# Nanobody edits against an aromatic-ring-hydroxylating dioxygenase domain

The surface covered by the binder comprised parts of the target's helices, strands and loops, including its N-terminus. The target was a Rhodobacterales protein annotated as containing the C-terminal domain of an aromatic-ring-hydroxylating dioxygenase alpha subunit, and the binder was a nanobody. Nothing here was made or measured; all structures and binding effects were computed.

Target sequence: MLVNSDALFPYPIEPGTRIVPEVTMRFPYRWWLNSELRLTADPEVRAAAFDLICISQDEDPPGTLPTNEEMLARMSGFTLDEWLRLMRRDPSPLHGWELANCGARGIRHYHPVCLRIAQEALSGDATP

Starting nanobody: QVQLVESGGGLVQAGGSLRLSCGASGTGLGLTYRGWYRQASGKQRELVASITYNYNPKYADSVKGRFTISRDNAKNTVYLQMNSLKPEDTAVYYCKAILVDDDKLYEYWGQGTQVTVSS

The predicted pose of the binder on its target:
């Protein structure tokens, strides 16, 4: 039942990397406004998904989320039962997220857009 | 504890269609990956299609444009719509799910369902 995670996408940001607090995220608002999730999800799912995008930028590595459902619930401001009900909707709060191998941080969710946001923040541009 | 049950296999003529279903029971936590694999007699099991939360599925090259994977979160069920079937698609089709909990991967397989495509 337990399997090797080596086949997962190798997350390109090293564990221990942090976006400094002074840097603000460059949010791709046109992508968000036109996304299937934003256009079709129930409002509560949409709100949770947006919060998770922001939350991911303060994670280790940036652009990732844990796999533990109880942690995800608390991060999003929900009880576990509420979170699991949201996860049964179509779309769910993790619409667009995939799994990645984050090295020493283990297996985490990543989102391609959140990865790009994090990479831009890390590219040496220190201006807020 | 997770149990996967496939259904919908059978015998079909080349050019025909089948819809496979895979229901999951047990824990409802963390089923982030669902996939269909197939194994033809004397061959290794190969990936056919997979899907995560994002509804952007991945397909083997040999089935692109003919097969469609989809999921129904409320029913904890994943489907494989197989169109334009060829004799080469004859195999036992297995569904797979991965439970990801506390940074560990747990893999579950169904019992398989036979698909036979006659020429």
């Amino acid at each position: 039942m337990l399997v090797n995670s080596d086949a997962l996408f190798p997350y390109p940001i090293e564990p221990g990397t942090r976006i400094v607090p002074e840097v603000t995220m460059r949010f791709p608002y046109r992508w968000w406004l036109n996304s299937e999730l934003r256009l079709t999800a129930d409002p509560e799912v949409r709100a949770a998904a947006f919060d998770l995008i922001c939350i991911s930028q303060d994670e280790d590595p940036p652009g990732t989320l844990p796999t533990n459902e109880e942690m995800l619930a608390r991060m999003s401001g929900f009880t576990l039962d509420e979170w699991l009900r949201l996860m049964r909707r179509d779309p769910s709060p993790l619409h667009g997220w995939e799994l990645a191998n984050c090295g020493a941080r283990g297996i985490r969710h990543y989102h391609p857009v959140c990865l790009r946001i994090a990479q831009e923040a890390l590219s040496g541009d220190a201006t807020p | 504890q997770v149990q996967l049950v496939e259904s919908g296999g059978g015998l079909v003529q080349a050019g025909g269609s089948l819809r496979l279903s895979c229901g999951a029971s047990g824990t409802g936590l963390g089923l982030t990956y669902r996939g269909w694999y197939r194994q033809a007699s004397g061959k290794q099991r190969e990936l056919v299609a997979s899907i995560t939360y994002n509804y952007n599925p991945k397909y083997a090259d040999s089935v692109k444009g003919r097969f469609t994977i989809s999921r129904d979160n409320a029913k904890n069920t994943v489907y494989l719509q197989m169109n334009s079937l060829k004799p080469e698609d004859t195999a036992v089709y297995y569904c797979k799910a991965i439970l990801v909990d506390d940074d560990k991967l747990y893999e579950y397989w169904g019992q398989g369902t036979q698909v036979t495509v006659s020429s």

Numbering ran sequentially along each chain and followed no antibody scheme. Each mutant was built on, and compared with, the best design up to that point, called the baseline. Edits always refer to the nanobody, whose binding loops are CDR1, CDR2 and CDR3. The starting design could not be placed reliably on the target.

## The three binding loops

Y53I, in CDR2, ranked lower than the starting design and was discarded. Neither version settled into a reliable position, so no contact could explain the difference.

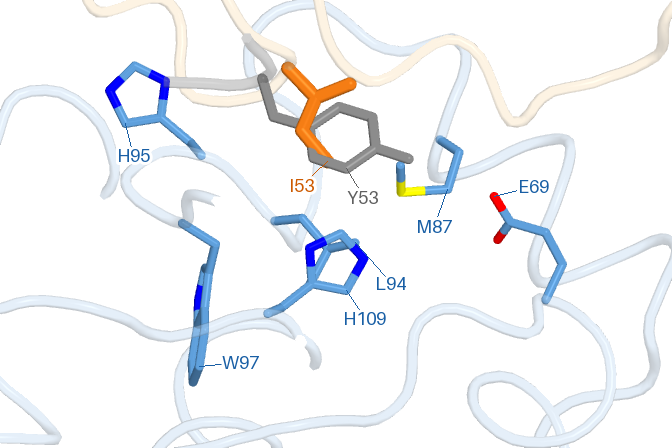
Y53I near target Glu69, Met87, Leu94, His95, Trp97 and His109, with the old side chain gray, the new one orange and target residues blue. Each close-up shows one of several predicted models, with close polar atoms joined by dashes; the description keeps to bonds found in a majority of the models.

L29S, in CDR1, raised predicted affinity and became the baseline. A well-defined complex now emerged, with the new serine hydrogen-bonded to target Glu69. A small hydroxyl-bearing side chain probably suited this carboxylate better than leucine, which has no polar group to offer it.

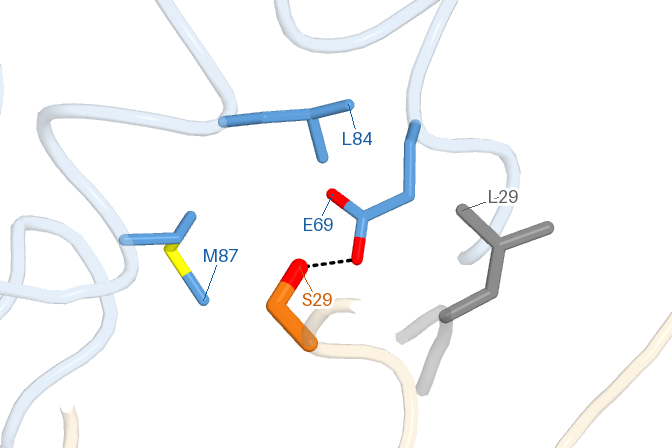
L29S with target Glu69, Leu84 and Met87, the old binder superimposed on the new pose.

E107L, in CDR3, caused a large predicted loss and was dropped. Binder Glu107 had formed a backbone hydrogen bond with target Met1 and rested against Val3; the mutant had no dependable pose. Leucine retains the same backbone groups, so these contacts did not explain the loss.

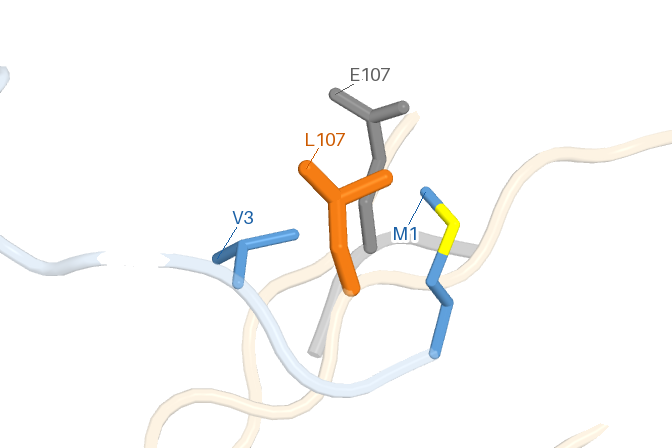
E107L beside target Met1 and Val3.

With V100T, also in CDR3, predicted binding was much weaker, and valine was retained. It had packed against target Thr67 and Leu99, whereas the mutant's placement was uncertain. Threonine is nearly the same shape, suggesting that a hydroxyl was unwelcome where a methyl group had been.

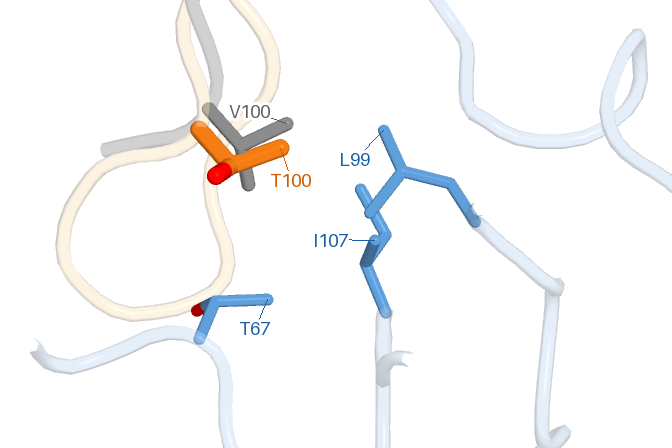
V100T with target Thr67, Leu99 and Ile107.

S29V ranked lower, leaving the baseline unchanged. Serine had hydrogen-bonded to target Glu69, and with valine the complex was again poorly defined. Like the original leucine, valine cannot donate a side-chain hydrogen bond, which may account for both results.

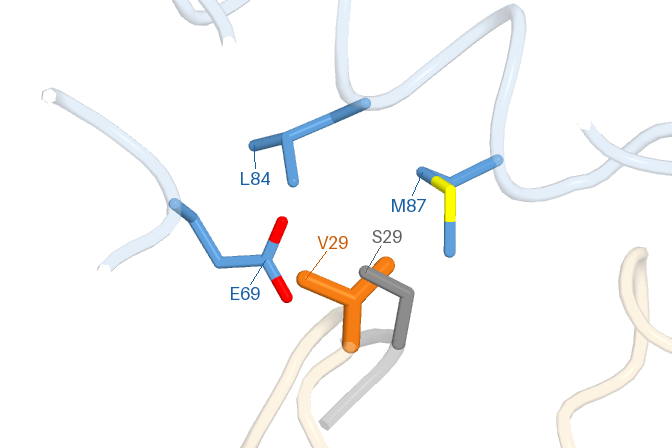
S29V near target Glu69, Leu84 and Met87.

The CDR3 mutant D103F was far less likely to bind, by the model, and was rejected. Binder Asp103 had hydrogen-bonded to the backbone of target Ile107, while the mutant lacked a reliable pose. A bulky, nonpolar ring was probably a poor partner for exposed backbone groups.

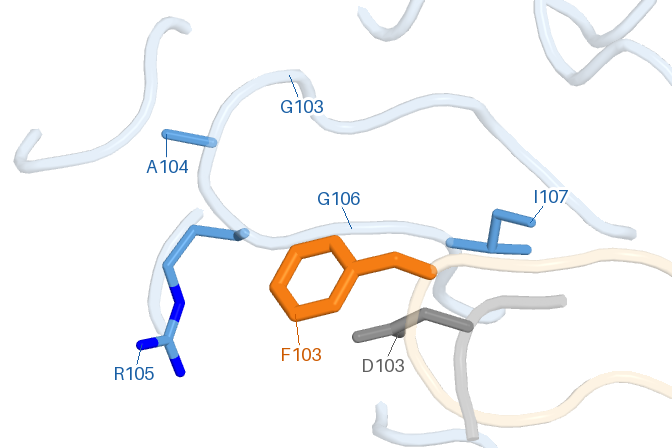
D103F beside target Gly103, Ala104, Arg105, Gly106 and Ile107.

## The target's strands and neighboring loops

T32Y, in CDR1, gave a predicted gain and was carried forward. Threonine had packed only on target Leu99. Tyrosine lay against both Glu98 and Leu99 and hydrogen-bonded to Glu98 and the Leu99 backbone. Its longer reach, with a ring for packing and a polar tip, appeared to suit this strand.

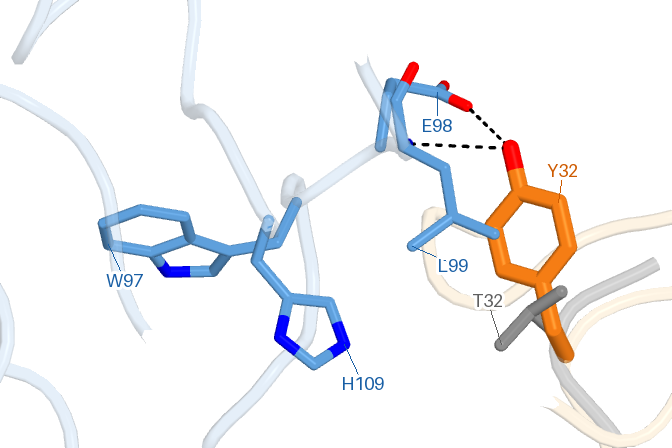
T32Y with target Trp97, Glu98, Leu99 and His109.

Y53F+D103I ranked far lower and was not kept. In the baseline, binder Tyr53 packed on target Met87, Leu94 and His109, while Asp103 lay against Gly106 and bonded to the Ile107 backbone. The mutant could not be positioned with confidence. Both edits removed polar groups, and their effects could not be separated.

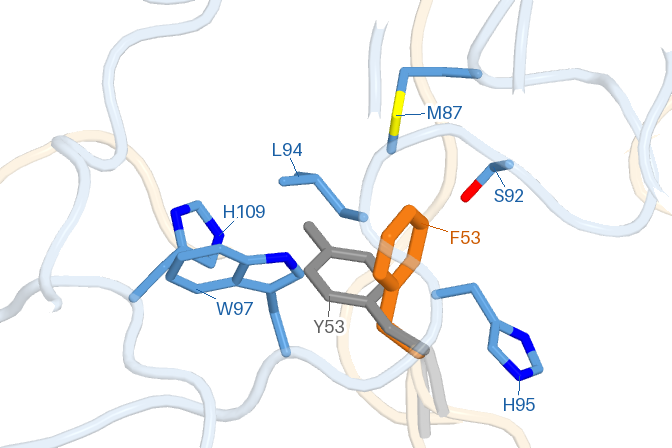
Y53F with target Met87, Ser92, Leu94, His95, Trp97 and His109, the mutant superimposed on the earlier design's pose.

Y53F+V100I also produced a large predicted loss and was set aside. No clear pose remained to preserve the packing of binder Tyr53 on target Met87, Leu94 and His109, or of Val100 on Thr67 and Leu99. The missing hydroxyl, the added bulk at position 100, or both could have been responsible.

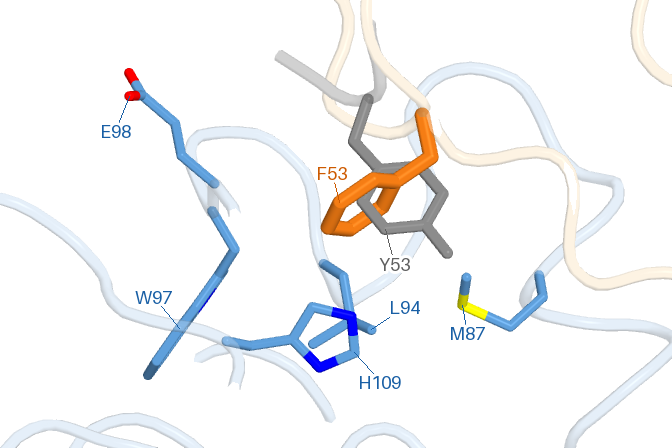
Y53F near target Met87, Leu94, Trp97, Glu98 and His109.

Predicted affinity fell sharply with V100Q, which was discarded. Valine's fit against target Thr67 and Leu99 gave way to an uncertain complex. Taken with the threonine result, this suggested a preference for a compact, nonpolar side chain.

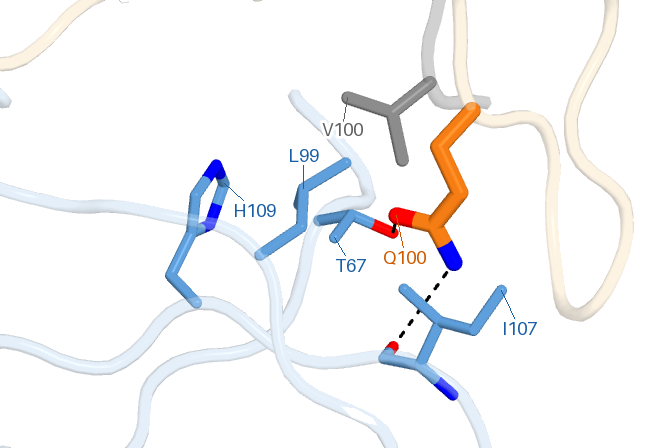
V100Q with target Thr67, Leu99, Ile107 and His109.

L105I, in CDR3, weakened predicted binding, so leucine stayed. Both residues formed a backbone hydrogen bond with target Val3 and packed on Val3, Ser5, Leu8 and Ile107. The unchanged contacts offered no explanation, although isoleucine's branch nearer the backbone may have fitted less well.

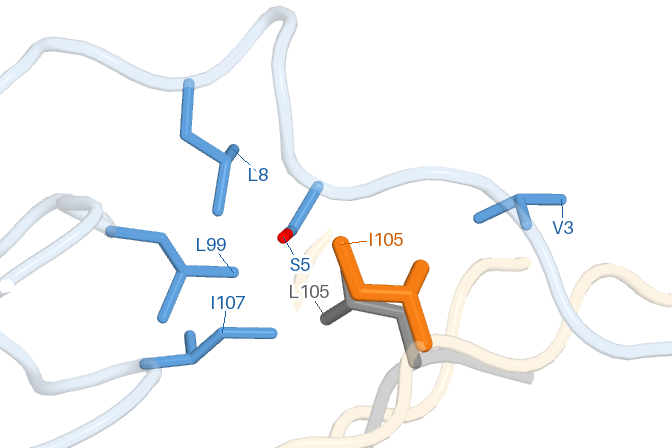
L105I among target Val3, Ser5, Leu8, Leu99 and Ile107.

D102I, in the same loop, ranked far below the baseline and was dropped. Binder Asp102 had only grazed target Thr67, yet the mutant had no trustworthy placement. So slight a contact could not explain this; aspartate may have supported the loop's shape or its exposure to water.

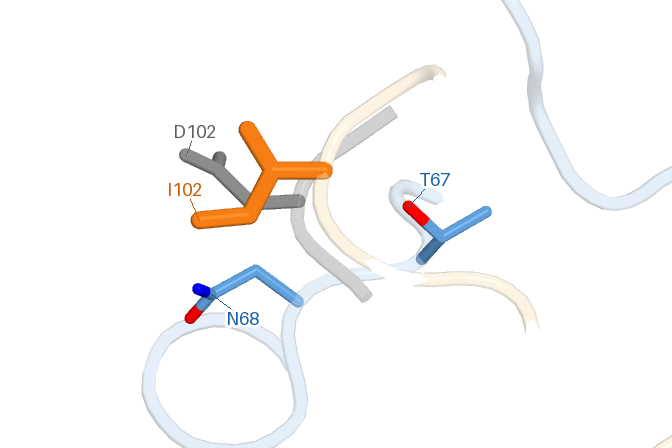
D102I near target Thr67 and Asn68.

Y32M+K104H lowered predicted affinity and was not adopted. Methionine made no persistent target contact, giving up tyrosine's packing and hydrogen bonds at Glu98 and Leu99. In CDR3, histidine packed on target Leu2 as lysine had. Elsewhere, binder Tyr33, Tyr53 and Tyr55 gained contacts with target Leu99, His109 and Asp90, respectively, while Asn54, Asn73 and Ala74 lost theirs with Gly96, Arg89 and Arg88. The contacts pointed toward position 32, but neither edit was tested alone.

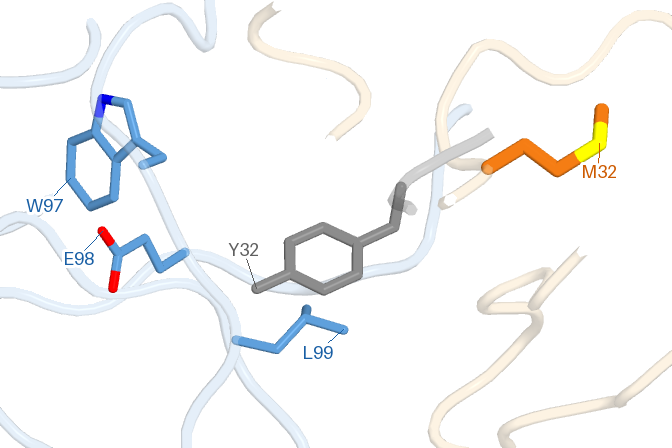
Y32M with target Trp97, Glu98 and Leu99.

## The target's helices and N-terminal segment

G28D+D103N ranked higher and became the baseline. In CDR1, Gly28 had lightly touched target Leu84, and aspartate brushed Arg88 as well. Binder Asn103 kept a hydrogen bond to the target's Ile107 backbone and bonded to Thr67 through its own backbone, but no longer packed on Gly106. Binder Thr27, Tyr53 and Asn54 gained contacts with target Arg88, Gly96 and Glu98, respectively, while Leu105 lost Leu8. A negative charge near Arg88 and a neutral amide at position 103 were both plausible benefits, but neither was isolated.

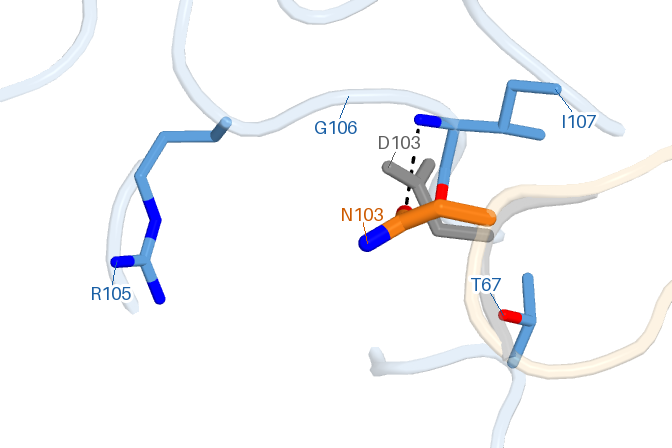
D103N with target Thr67, Arg105, Gly106 and Ile107.

L105A led to a predicted loss and was rejected. Leucine had packed on target Ser5 and Ile107, whereas alanine met only Val3, through packing and a backbone hydrogen bond. Binder Asn103 also rearranged against target Gly106 and Ile107, and Asn54 stopped packing on Glu98. With isoleucine also disfavored, both the reach and the shape of leucine seemed to matter.

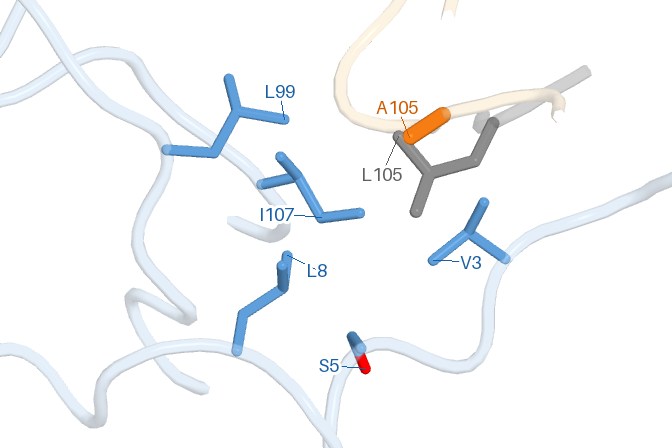
L105A among target Val3, Ser5, Leu8, Leu99 and Ile107.

Predicted binding was much weaker for Y53W, and tyrosine was retained. Tryptophan still packed on target Leu94 and His109 but lost Met87 and a backbone hydrogen bond with Gly96. Binder Thr27 and Asn76 also lost contact with target Arg88, suggesting that the larger ring shifted the nanobody.

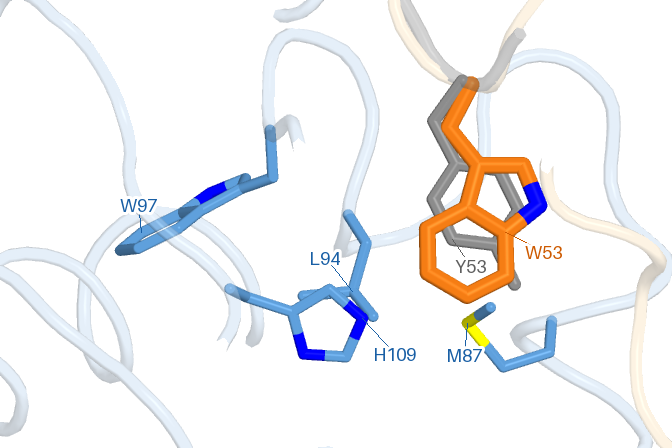
Y53W with target Met87, Leu94, Trp97 and His109.

E107L, repeated on the current baseline, ranked lower and was again dropped. This time the complex remained defined: leucine packed on target Val3, as glutamate had, and formed a backbone hydrogen bond with Met1. Binder Thr27 and Asn76, however, lost their contacts with target Arg88. The local contacts again did not explain the preference for glutamate.

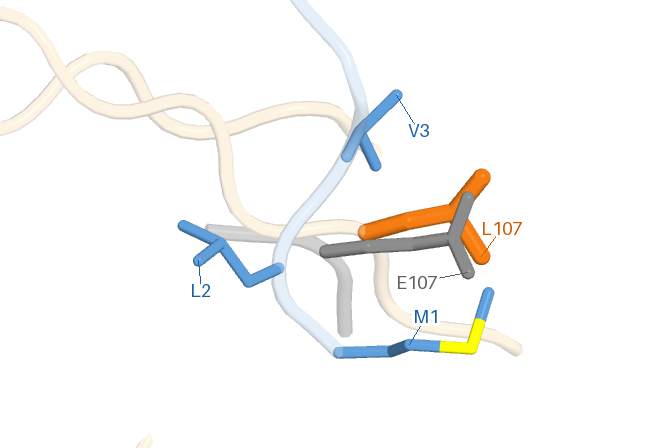
E107L beside target Met1, Leu2 and Val3.

G30L, in CDR1, brought a large predicted gain and was kept. Glycine had scarcely reached target Glu69, whereas leucine packed on Met87, probably covering nonpolar surface that glycine left open. The backbone of binder Ala74 also gained a hydrogen bond to target Arg88, and Asp102 now packed on and hydrogen-bonded to Asn68.

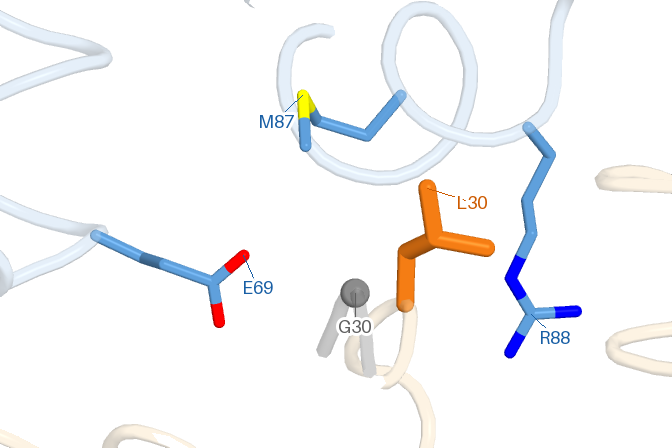
G30L with target Glu69, Met87 and Arg88.

## The assembled interface

The best design carried G28D+L29S+G30L+T32Y+D103N. It ranked far above the starting nanobody and had a confidently modelled interface.

Final nanobody: QVQLVESGGGLVQAGGSLRLSCGASGTDSLLYYRGWYRQASGKQRELVASITYNYNPKYADSVKGRFTISRDNAKNTVYLQMNSLKPEDTAVYYCKAILVDDNKLYEYWGQGTQVTVSS

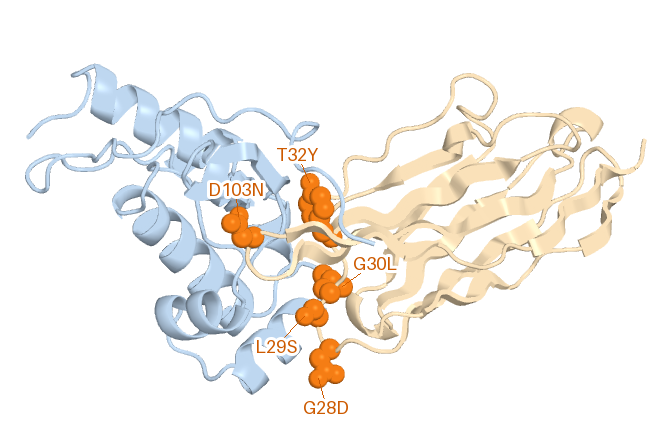
The whole final complex, with the target pale blue, the binder pale orange and side chains differing from the start shown as orange spheres.

In CDR1, the predictions favored a small hydrogen-bond donor at position 29 for target Glu69, leucine at 30 for Met87, and tyrosine at 32 for Glu98 and Leu99. Target Arg88 was held by the backbones of binder Thr27 and Asp28, with help from framework Asn73, Ala74 and Asn76. In CDR2, they favored tyrosine at 53 against target Met87, Leu94 and His109, flanked by Thr52 and Asn54 bonding to Glu98 and Tyr55 bonding to Asp90.

In CDR3, the preferred residues were compact, nonpolar valine at 100 against target Thr67 and Leu99, small polar side chains at 102 and 103 facing Asn68 and the Ile107 backbone, and leucine at 105 against Ser5, Leu8 and Ile107. Binder Leu105 and Glu107 also paired their backbones with the target's N-terminal segment.

The predictions argued against nonpolar replacements at binder positions 29, 102, 103 and 107, polar ones at 100, a shorter or differently branched side chain at 105, and exchanging the tyrosine at 53. Added hydrophobic bulk was favored where it met a nonpolar partner without displacing a polar side chain, as at position 30.